Shaping an antibody against a gamma-butyrobetaine hydroxylase-like domain

The surface our antibody covers is a set of beta strands, flanked by loops and edged by short stretches of helix. It belongs to a gamma-butyrobetaine hydroxylase-like N-terminal domain-containing protein from Nitrosomonadaceae. All structures and binding effects here are computed estimates that would need confirming by experiment.

Target: MQVKTISSNIPNGTLEILWNDGKRQLFTHAFLRTRCQCAHCKSYRLQGKATDVVSPQLRISGIHPAGMYGVQFIFNDGHDRGIYPWTYLRDLAP

Starting antibody Fv: VH: QVQLQQSGPELVKPGASVKISCKASGYNILLYSMSWVKQRPGEGPEWIGRITPLINLISSTGKFKDKATLTADKSSNTAYIHLSSLTSEDSAVYFCARYDPYLSLDYWGQGTTLTVSS VL: DIQMTQSPASLSASVGEAVTITCRLSENIKNFLAWYQQKQGKSPQLLVYRASNLAEGVPSRFSGSGSGTQFSLKINSLQPEDFGTYYCQHHHNLIWTFGGGTKLEIK

Structure prediction before any mutation:
Amino acid sequence: MQVKTISSNIPNGTLEILWNDGKRQLFTHAFLRTRCQCAHCKSYRLQGKATDVVSPQLRISGIHPAGMYGVQFIFNDGHDRGIYPWTYLRDLAP
Amino acid sequence: QVQLQQSGPELVKPGASVKISCKASGYNILLYSMSWVKQRPGEGPEWIGRITPLINLISSTGKFKDKATLTADKSSNTAYIHLSSLTSEDSAVYFCARYDPYLSLDYWGQGTTLTVSS
Amino acid sequence: DIQMTQSPASLSASVGEAVTITCRLSENIKNFLAWYQQKQGKSPQLLVYRASNLAEGVPSRFSGSGSGTQFSLKINSLQPEDFGTYYCQHHHNLIWTFGGGTKLEIK
């Protein structure tokens, strides 16, 4: 199973993934920010700190391939370390 | 080594369309985004838009939304810009440039000169 | 769209002098700013990425600084090959812009 399209609705702060098998997922940009798996974000959670207080106005400012196996989301707060494997996104539920 | 080789100069009449190619070598276009940039003589570069072929994502400025169509052919490792309803204002050099999220536009094509004249 | 103001628009300097070019943004772009050099008739070439990092092969007489809404490119001890036009460019949001350019000429 592979991604077919990603579309972003900046005014609403939502992102849709359409998979080649027809599955559709809808996330908020803020939710995706809370699910970042980079080392810094993981460390924050393990220390018991809040995973960044995330404004509902936070927006994805960049969407780029991360090799063939995932996608990078860059957020307008400057966070750019978030790599999301396709398998991780597929299993992710809001 | 990364190279972007663009198609040759175009001389066209007003109202026509043109398709400019940008063939990438030294990397797979699925791994990056490709931007297109317009530059009129004596002016600065103007960003048209970008295509991210892996996820079928295209972004462009409102100015170019109805003028330029960005596509990519994964099998030939080639990106394209299609310019329609040409006027003299479209006469410019058009560049393709690879986008890296950290480096920004790190590799540029040699440019394609488009001349629109009656 | 994020507005960019690049200054000065033109600049004359002698070999060996130092110059500074500035770029101001209407919004906070963090460090998502690049600088390019363009020689007449050629494509732009990346000089500085992420505000302050030199691209491969760029001489150390170039330096970038700044964050947020104001950025600078400094060239120390100008060489003959440094004359040309310089552009800043942001890549913070989904729609990108270039600065208007600074033409650097030999005095």

Binder residues carry H: for the heavy chain or L: for the light chain, numbered sequentially along each. Residues without a prefix are the target's.

At the start, CDR-H1 lies over G67 and M68, CDR-H2 meets I6, I63, P65 and W86, and CDR-H3 rests against H64. The light chain covers I10, S61, I74 and G78, and L:R50 forms a salt bridge with D80. Each round is compared with the baseline, the best design up to that point.

Round 1 tries H:I55F + L:K30N + L:H92Y, and the prediction is a better binder. In CDR-H2, the isoleucine touches I6, I63 and W86. Phenylalanine keeps these and the backbone hydrogen bond to I6, and extends to V3, T5, H64, P65 and V71, suggesting a fuller fit in a largely hydrophobic pocket. L:N30 only grazes N76 and G78, where lysine lay against G78. L:Y92 hydrogen-bonds to the backbone of N76, whereas histidine bonded through its own backbone to S61. The three share the credit and enter the baseline.

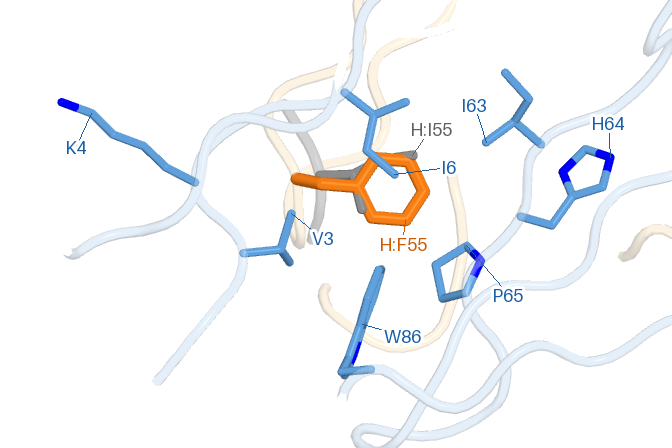
H:I55F beside V3, I6, I63, P65 and W86, with the old side chain gray, the new one orange and target residues blue. Throughout, dashed lines are the polar contacts of just the one model drawn; some don't hold up in repeat predictions, and the text doesn't count them.

Round 2 examines H:L30H, and the result is a large predicted loss in binding. This CDR-H1 leucine lies against M68, a natural hydrophobic partner. The variant cannot be placed reliably on the target, so we can only infer that a polar ring suits methionine poorly. The baseline stands.

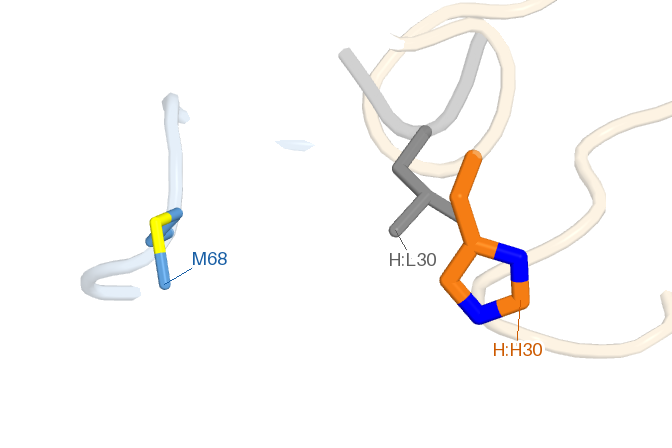
H:L30H near M68.

In round 3, H:N56Q + L:F32A is predicted to impair binding. The longer glutamine in CDR-H2 settles against T5, which asparagine only brushes. In CDR-L1, however, alanine gives up the phenylalanine's contact with I74. Losing that hydrophobic cover is a plausible cost, though the pair does not isolate it. Neither mutation is kept.

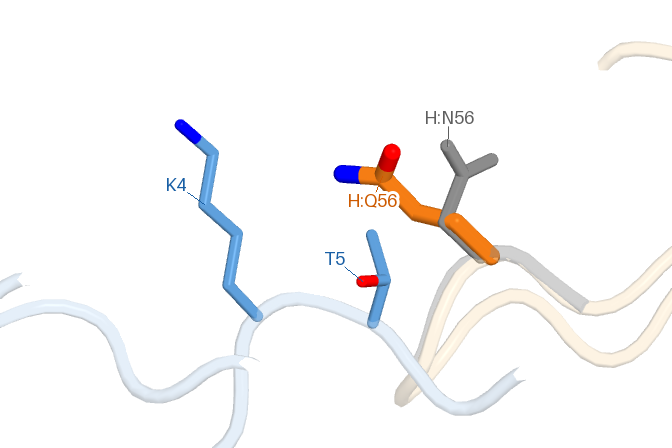
H:N56Q beside K4 and T5.

Predicted affinity after H:F55Y, in round 4, is sharply reduced, and no dependable bound structure emerges. Tyrosine adds just a hydroxyl to the ring that sits among V3, I6, V71 and W86. The pocket may lack room for it, or a partner to replace the water it would shed. Phenylalanine stays.

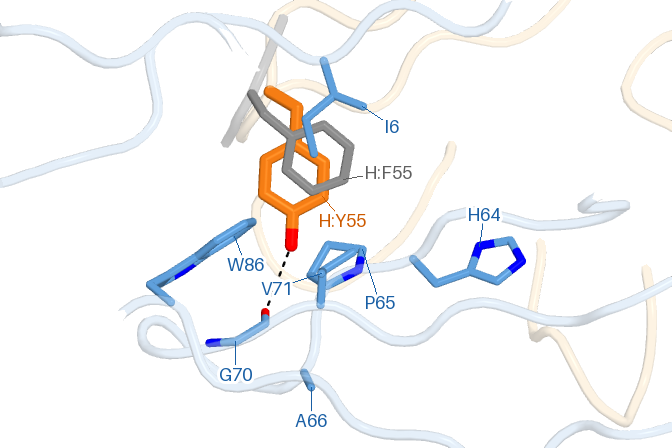
H:F55Y with I6, P65, V71 and W86.

For round 5, H:L31V + H:L54F, the computed binding verdict is much worse. In the baseline these leucines flank M68, with H:L31 also on G67 and H:L54 on P65. The variant's placement is uncertain. Both replacements are hydrophobic, so shape is the likelier problem: valine may fall short, or phenylalanine may crowd the site. Both leucines remain.

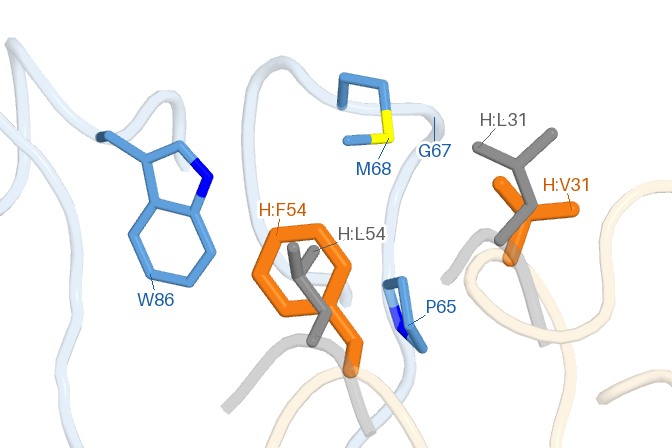
H:L31V and H:L54F around P65, G67, M68 and W86.

With H:L30I + L:F32L in round 6, affinity is expected to decrease. Isoleucine, branched closer to the backbone, leaves M68 and only skims P65. Leucine at L:32 makes no lasting contact where the ring reached I74. Two conservative swaps thus each lose a hydrophobic partner, and the pair is dropped.

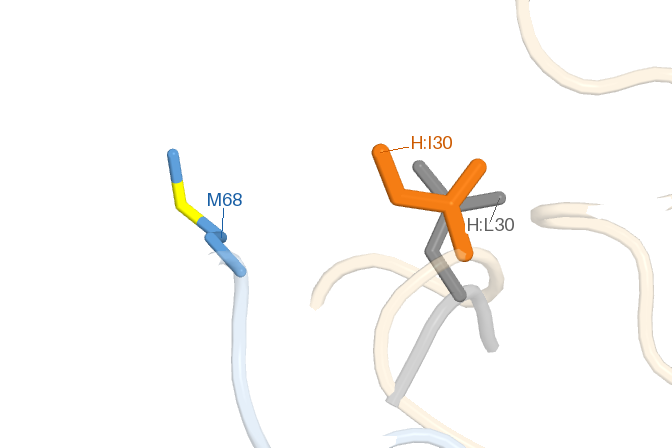
H:L30I near M68.

Round 7 brings H:L30S + H:T52Q + L:N30L, predicted to be a worse binder. The small serine loses M68 and lightly touches P65. H:Q52 lies against P65 as threonine does, and L:L30 merely brushes the polar loop of N76, D77 and G78. Nothing evident makes up for M68, although the blame cannot be divided. We keep the baseline.

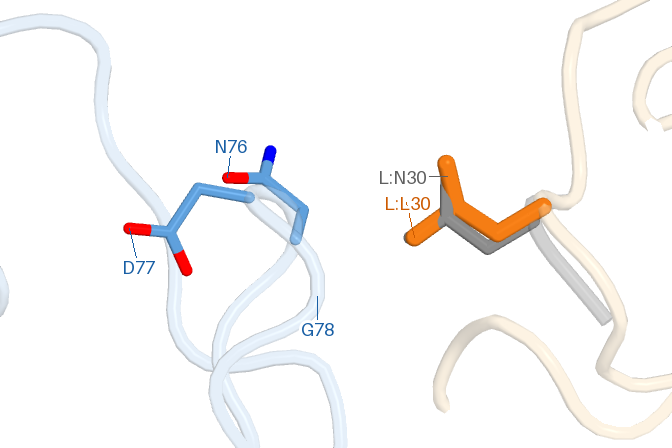
L:N30L by N76, D77 and G78.

Round 8 examines H:L57D + L:N93D and finds a large computed loss of binding, with no trustworthy model of the complex. H:L57 normally covers I63, while L:N93 in CDR-L3 is at the fringe of S61. A carboxylate against isoleucine would be costly to strip of water, but either aspartate could contribute. Both are discarded.

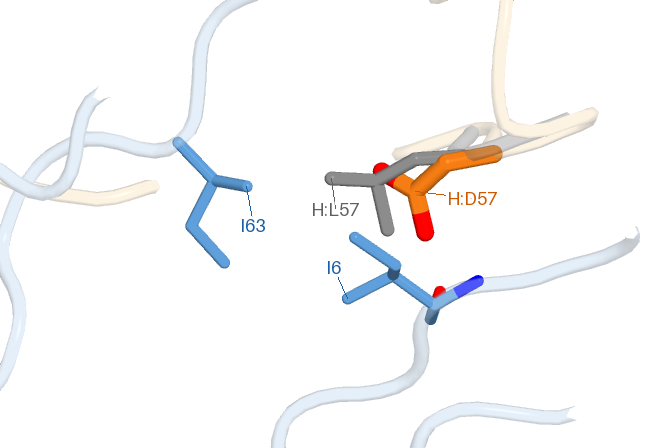
H:L57D near I6 and I63, with the variant laid onto the earlier design's pose.

In round 9, H:P101R + L:H91T is predicted to improve binding. Arginine in CDR-H3 lies against H64, as proline did, and L:T91 just reaches S61, where histidine had no stable contact. The larger changes are nearby: H:Y32 now meets H64, and H:L103 meets S61 and I74. Meanwhile H:L30 loses M68, and H:F55 loses T5 and H64. The gain may come from the loops reseating over the strands. Both mutations join the baseline.

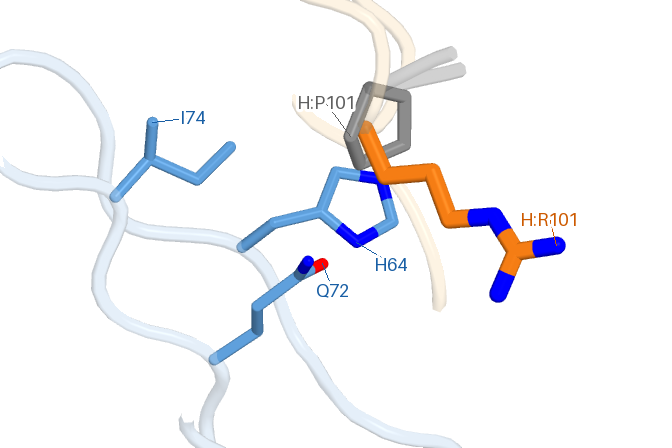
H:P101R with H64, Q72 and I74.

Expected affinity after round 10's H:F55I + L:N93Y is greatly reduced. Isoleucine holds I6, W86 and the backbone bond but releases V3, I63, P65 and V71. The new tyrosine reaches I10 and R59, and L:L94 gains I63, yet L:F32 loses S61 and N76, and L:Y92 loses a backbone bond it makes to S61 in the baseline. The added contacts apparently cannot cover these losses, and the pair is set aside.

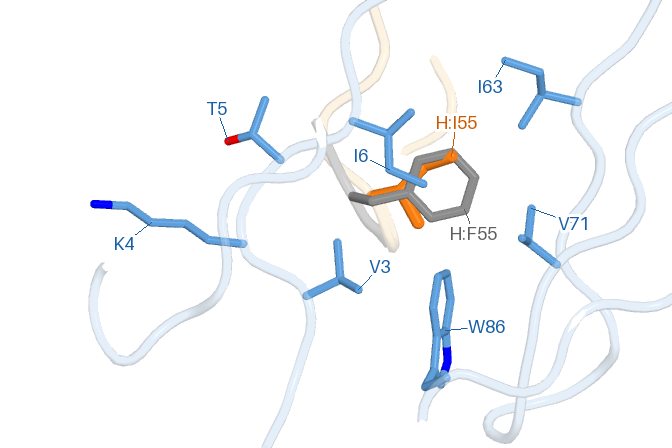
H:F55I among V3, I6, I63, V71 and W86.

The predicted binding verdict on round 11, H:L57R + L:F32Q + L:Y92D, is far worse, and the bound position is unresolved. In the baseline H:L57 covers I63, L:F32 spans S61, I74, N76 and G78, and L:Y92 hydrogen-bonds with S61 and N76. Charged or polar groups now replace a leucine and two rings, presumably sacrificing much of that fit. None is retained.

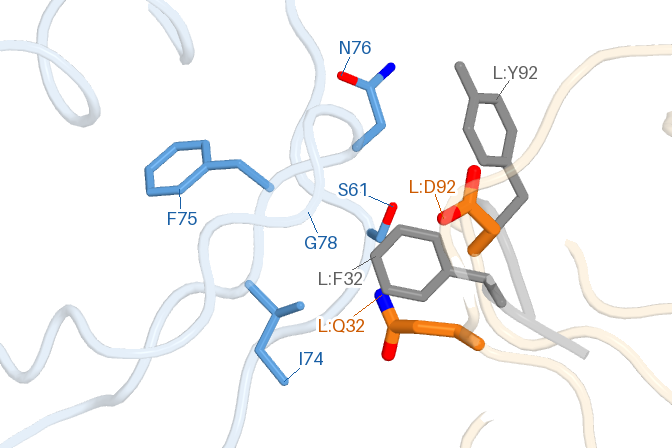
L:F32Q and L:Y92D near S61, I74, N76 and G78, with the variant laid onto the earlier design's pose.

Given H:S33T + H:D100E + L:L94I in round 12, affinity is expected to fall steeply. The light touch at H:33 moves from I63 to H64 and P65, glutamate loses the aspartate's faint contact with H64, and L:I94 keeps I10 and S61 but not G62. Elsewhere H:F55 gains H64 and L:F32 gains D80, while H:Y32 leaves H64, H:L54 leaves M68 and H:L103 leaves S61. Small changes seem to shift several loops at once. The baseline holds.

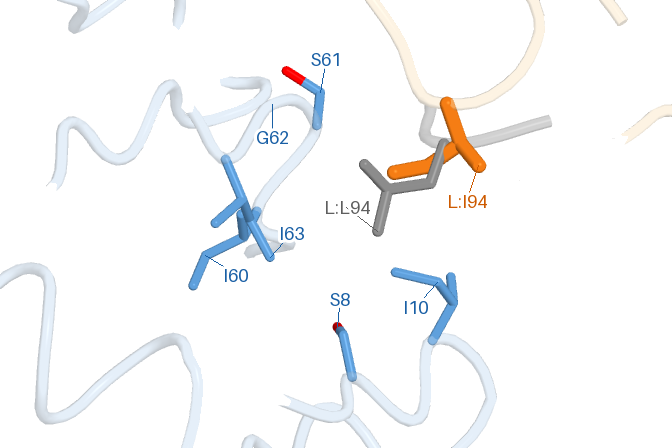
L:L94I beside I10, S61 and G62.

Round 13 tests H:L54P + H:L57D + L:L94R, modelled as a far worse binder, and one with no reliable placement. The three leucines cover P65 and M68, I63, and I10 with S61 and G62, respectively. Proline may distort CDR-H2, and the two charges would face hydrophobic partners. We cannot rank these causes, and all three leucines stay.

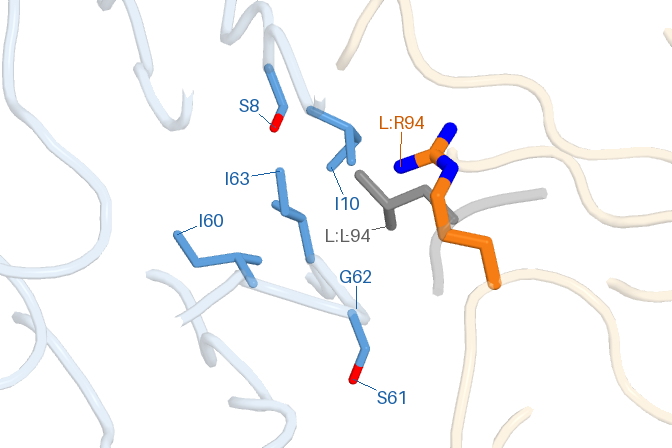
L:L94R near I10, S61, G62 and I63.

Round 14 examines H:F55L + H:L57I, and modelled binding drops far below the baseline. Leucine at H:55 retains only P65 and W86 and loses the backbone bond to I6. H:I57 adds I6 to its I63 contact, but H:L31 leaves M68 and H:Y32 leaves H64. The neighbor seems unable to make up for the missing ring, and neither mutation is adopted.

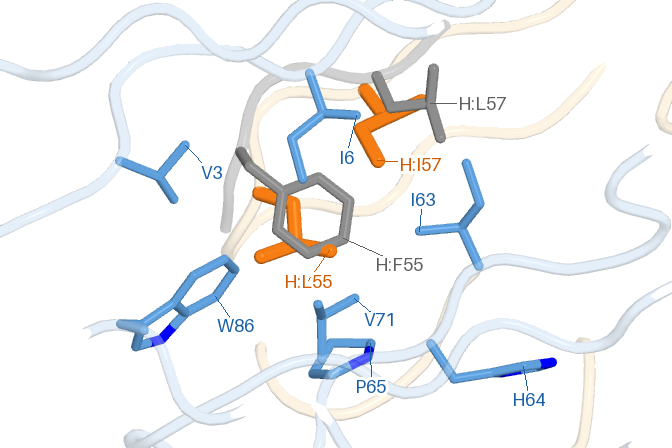
H:F55L and H:L57I with I6, I63, P65 and W86.

In round 15, H:F55I alone is predicted to impair binding severely. Again isoleucine keeps I6, W86 and the backbone bond while giving up V3, I63, P65 and V71. L:L94 gains I63, but H:L31 loses M68 and H:Y32 loses H64. This isolates the position: the ring matters in this baseline, and its removal could by itself account for round 10. It stays.

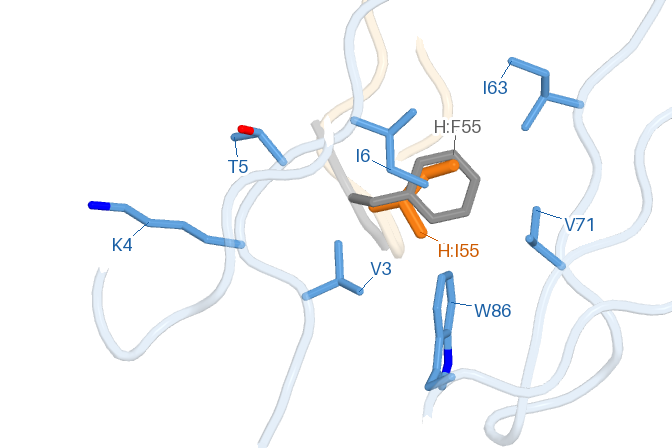
H:F55I with V3, I6, I63, V71 and W86.

Computed affinity after H:I29F, in round 16, is reduced. Neither side chain holds a contact with the target, so any effect is presumably indirect. H:L31 loses M68 while L:L94 gains I63, hinting that the bulkier residue displaces CDR-H1. Isoleucine is retained.

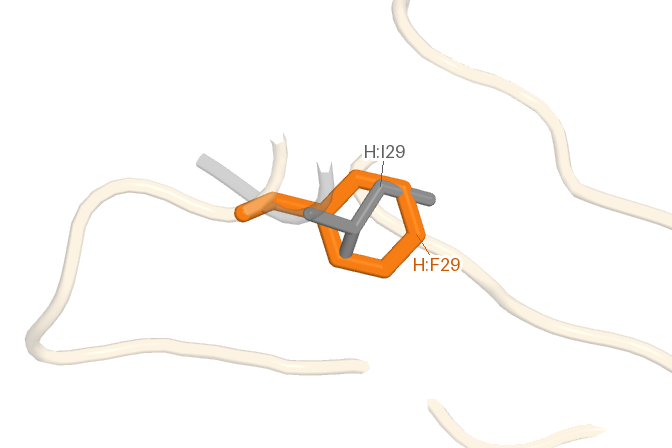
H:I29F, with no target residue close enough to be drawn.

For round 17, H:Y99Q, the predicted verdict is improved binding. Tyrosine in CDR-H3 presses against H64, whereas glutamine only grazes it. H:L30 recovers M68, and L:L94 loses G62. A slimmer side chain may ease crowding near H64, but the contacts do not clearly explain the gain. The mutation enters the baseline.

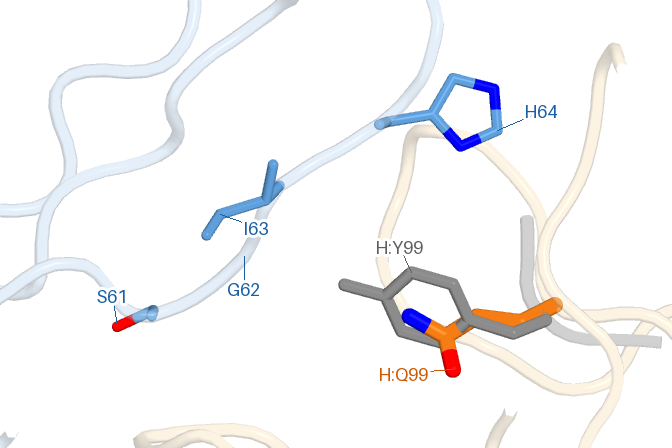
H:Y99Q near S61, G62, I63 and H64.

With H:D100S in round 18, affinity is expected to stay about where it is. Aspartate and serine both just skim H64, suggesting that the negative charge adds little here. The baseline keeps its aspartate.

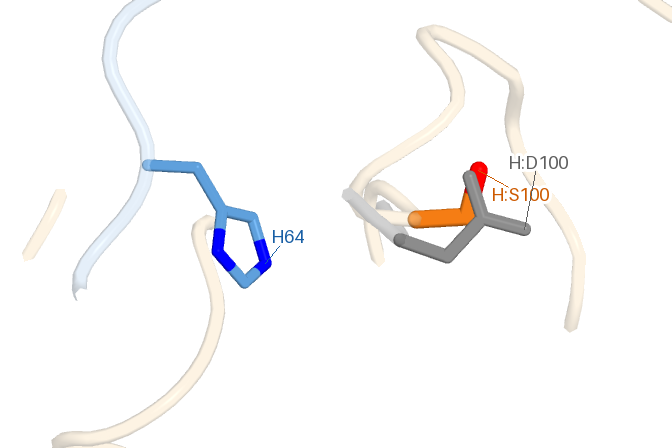
H:D100S near H64.

The best design overall is that of round 17, carrying H:I55F + H:Y99Q + H:P101R + L:K30N + L:H91T + L:H92Y. It is predicted to bind far better than the start, with a confidently modelled interface.

Final design: VH: QVQLQQSGPELVKPGASVKISCKASGYNILLYSMSWVKQRPGEGPEWIGRITPLFNLISSTGKFKDKATLTADKSSNTAYIHLSSLTSEDSAVYFCARQDRYLSLDYWGQGTTLTVSS VL: DIQMTQSPASLSASVGEAVTITCRLSENINNFLAWYQQKQGKSPQLLVYRASNLAEGVPSRFSGSGSGTQFSLKINSLQPEDFGTYYCQHTYNLIWTFGGGTKLEIK

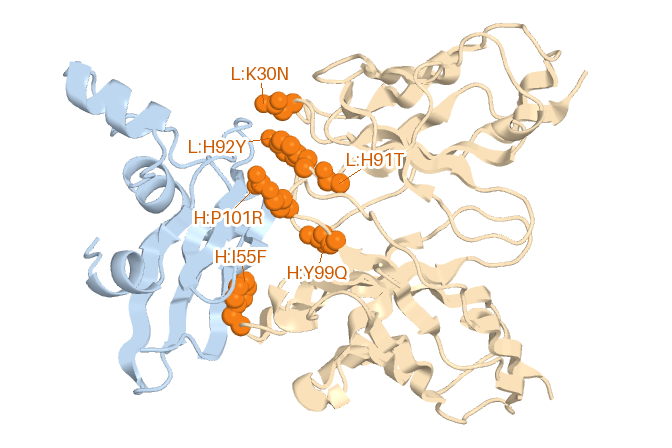
The final complex, target in pale blue and binder in pale orange, with side chains that differ from the start as orange spheres.

What, then, do the predictions favor against this target? The clearest preference is phenylalanine at H:55, filling the pocket of V3, I6, I63, P65, V71 and W86 while its backbone bonds to I6. Around it they favor leucines: H:30, H:31 and H:54 on the patch around M68, H:57 on I63, and L:94 on I10. Near H64 they favor glutamine over tyrosine at H:99, and arginine at H:101 together with threonine at L:91.

On the light-chain side, the favored design places an aromatic L:F32 over I74, next to H:L103, and meets the polar loop with polar groups. L:Y92 hydrogen-bonds to N76 and S61, L:N30 to the backbone of D77, and L:R50 pairs with D80. Many of these preferences rest on combined mutations, and L:R50 and H:L103 are never varied.

The predictions disfavor a hydroxyl or a smaller aliphatic side chain at H:55, charges facing the hydrophobic residues, loss of the ring at L:32, and extra bulk at H:29. Even swaps between similar hydrophobic residues deserve caution, since this surface appears to select for shape as well as chemistry.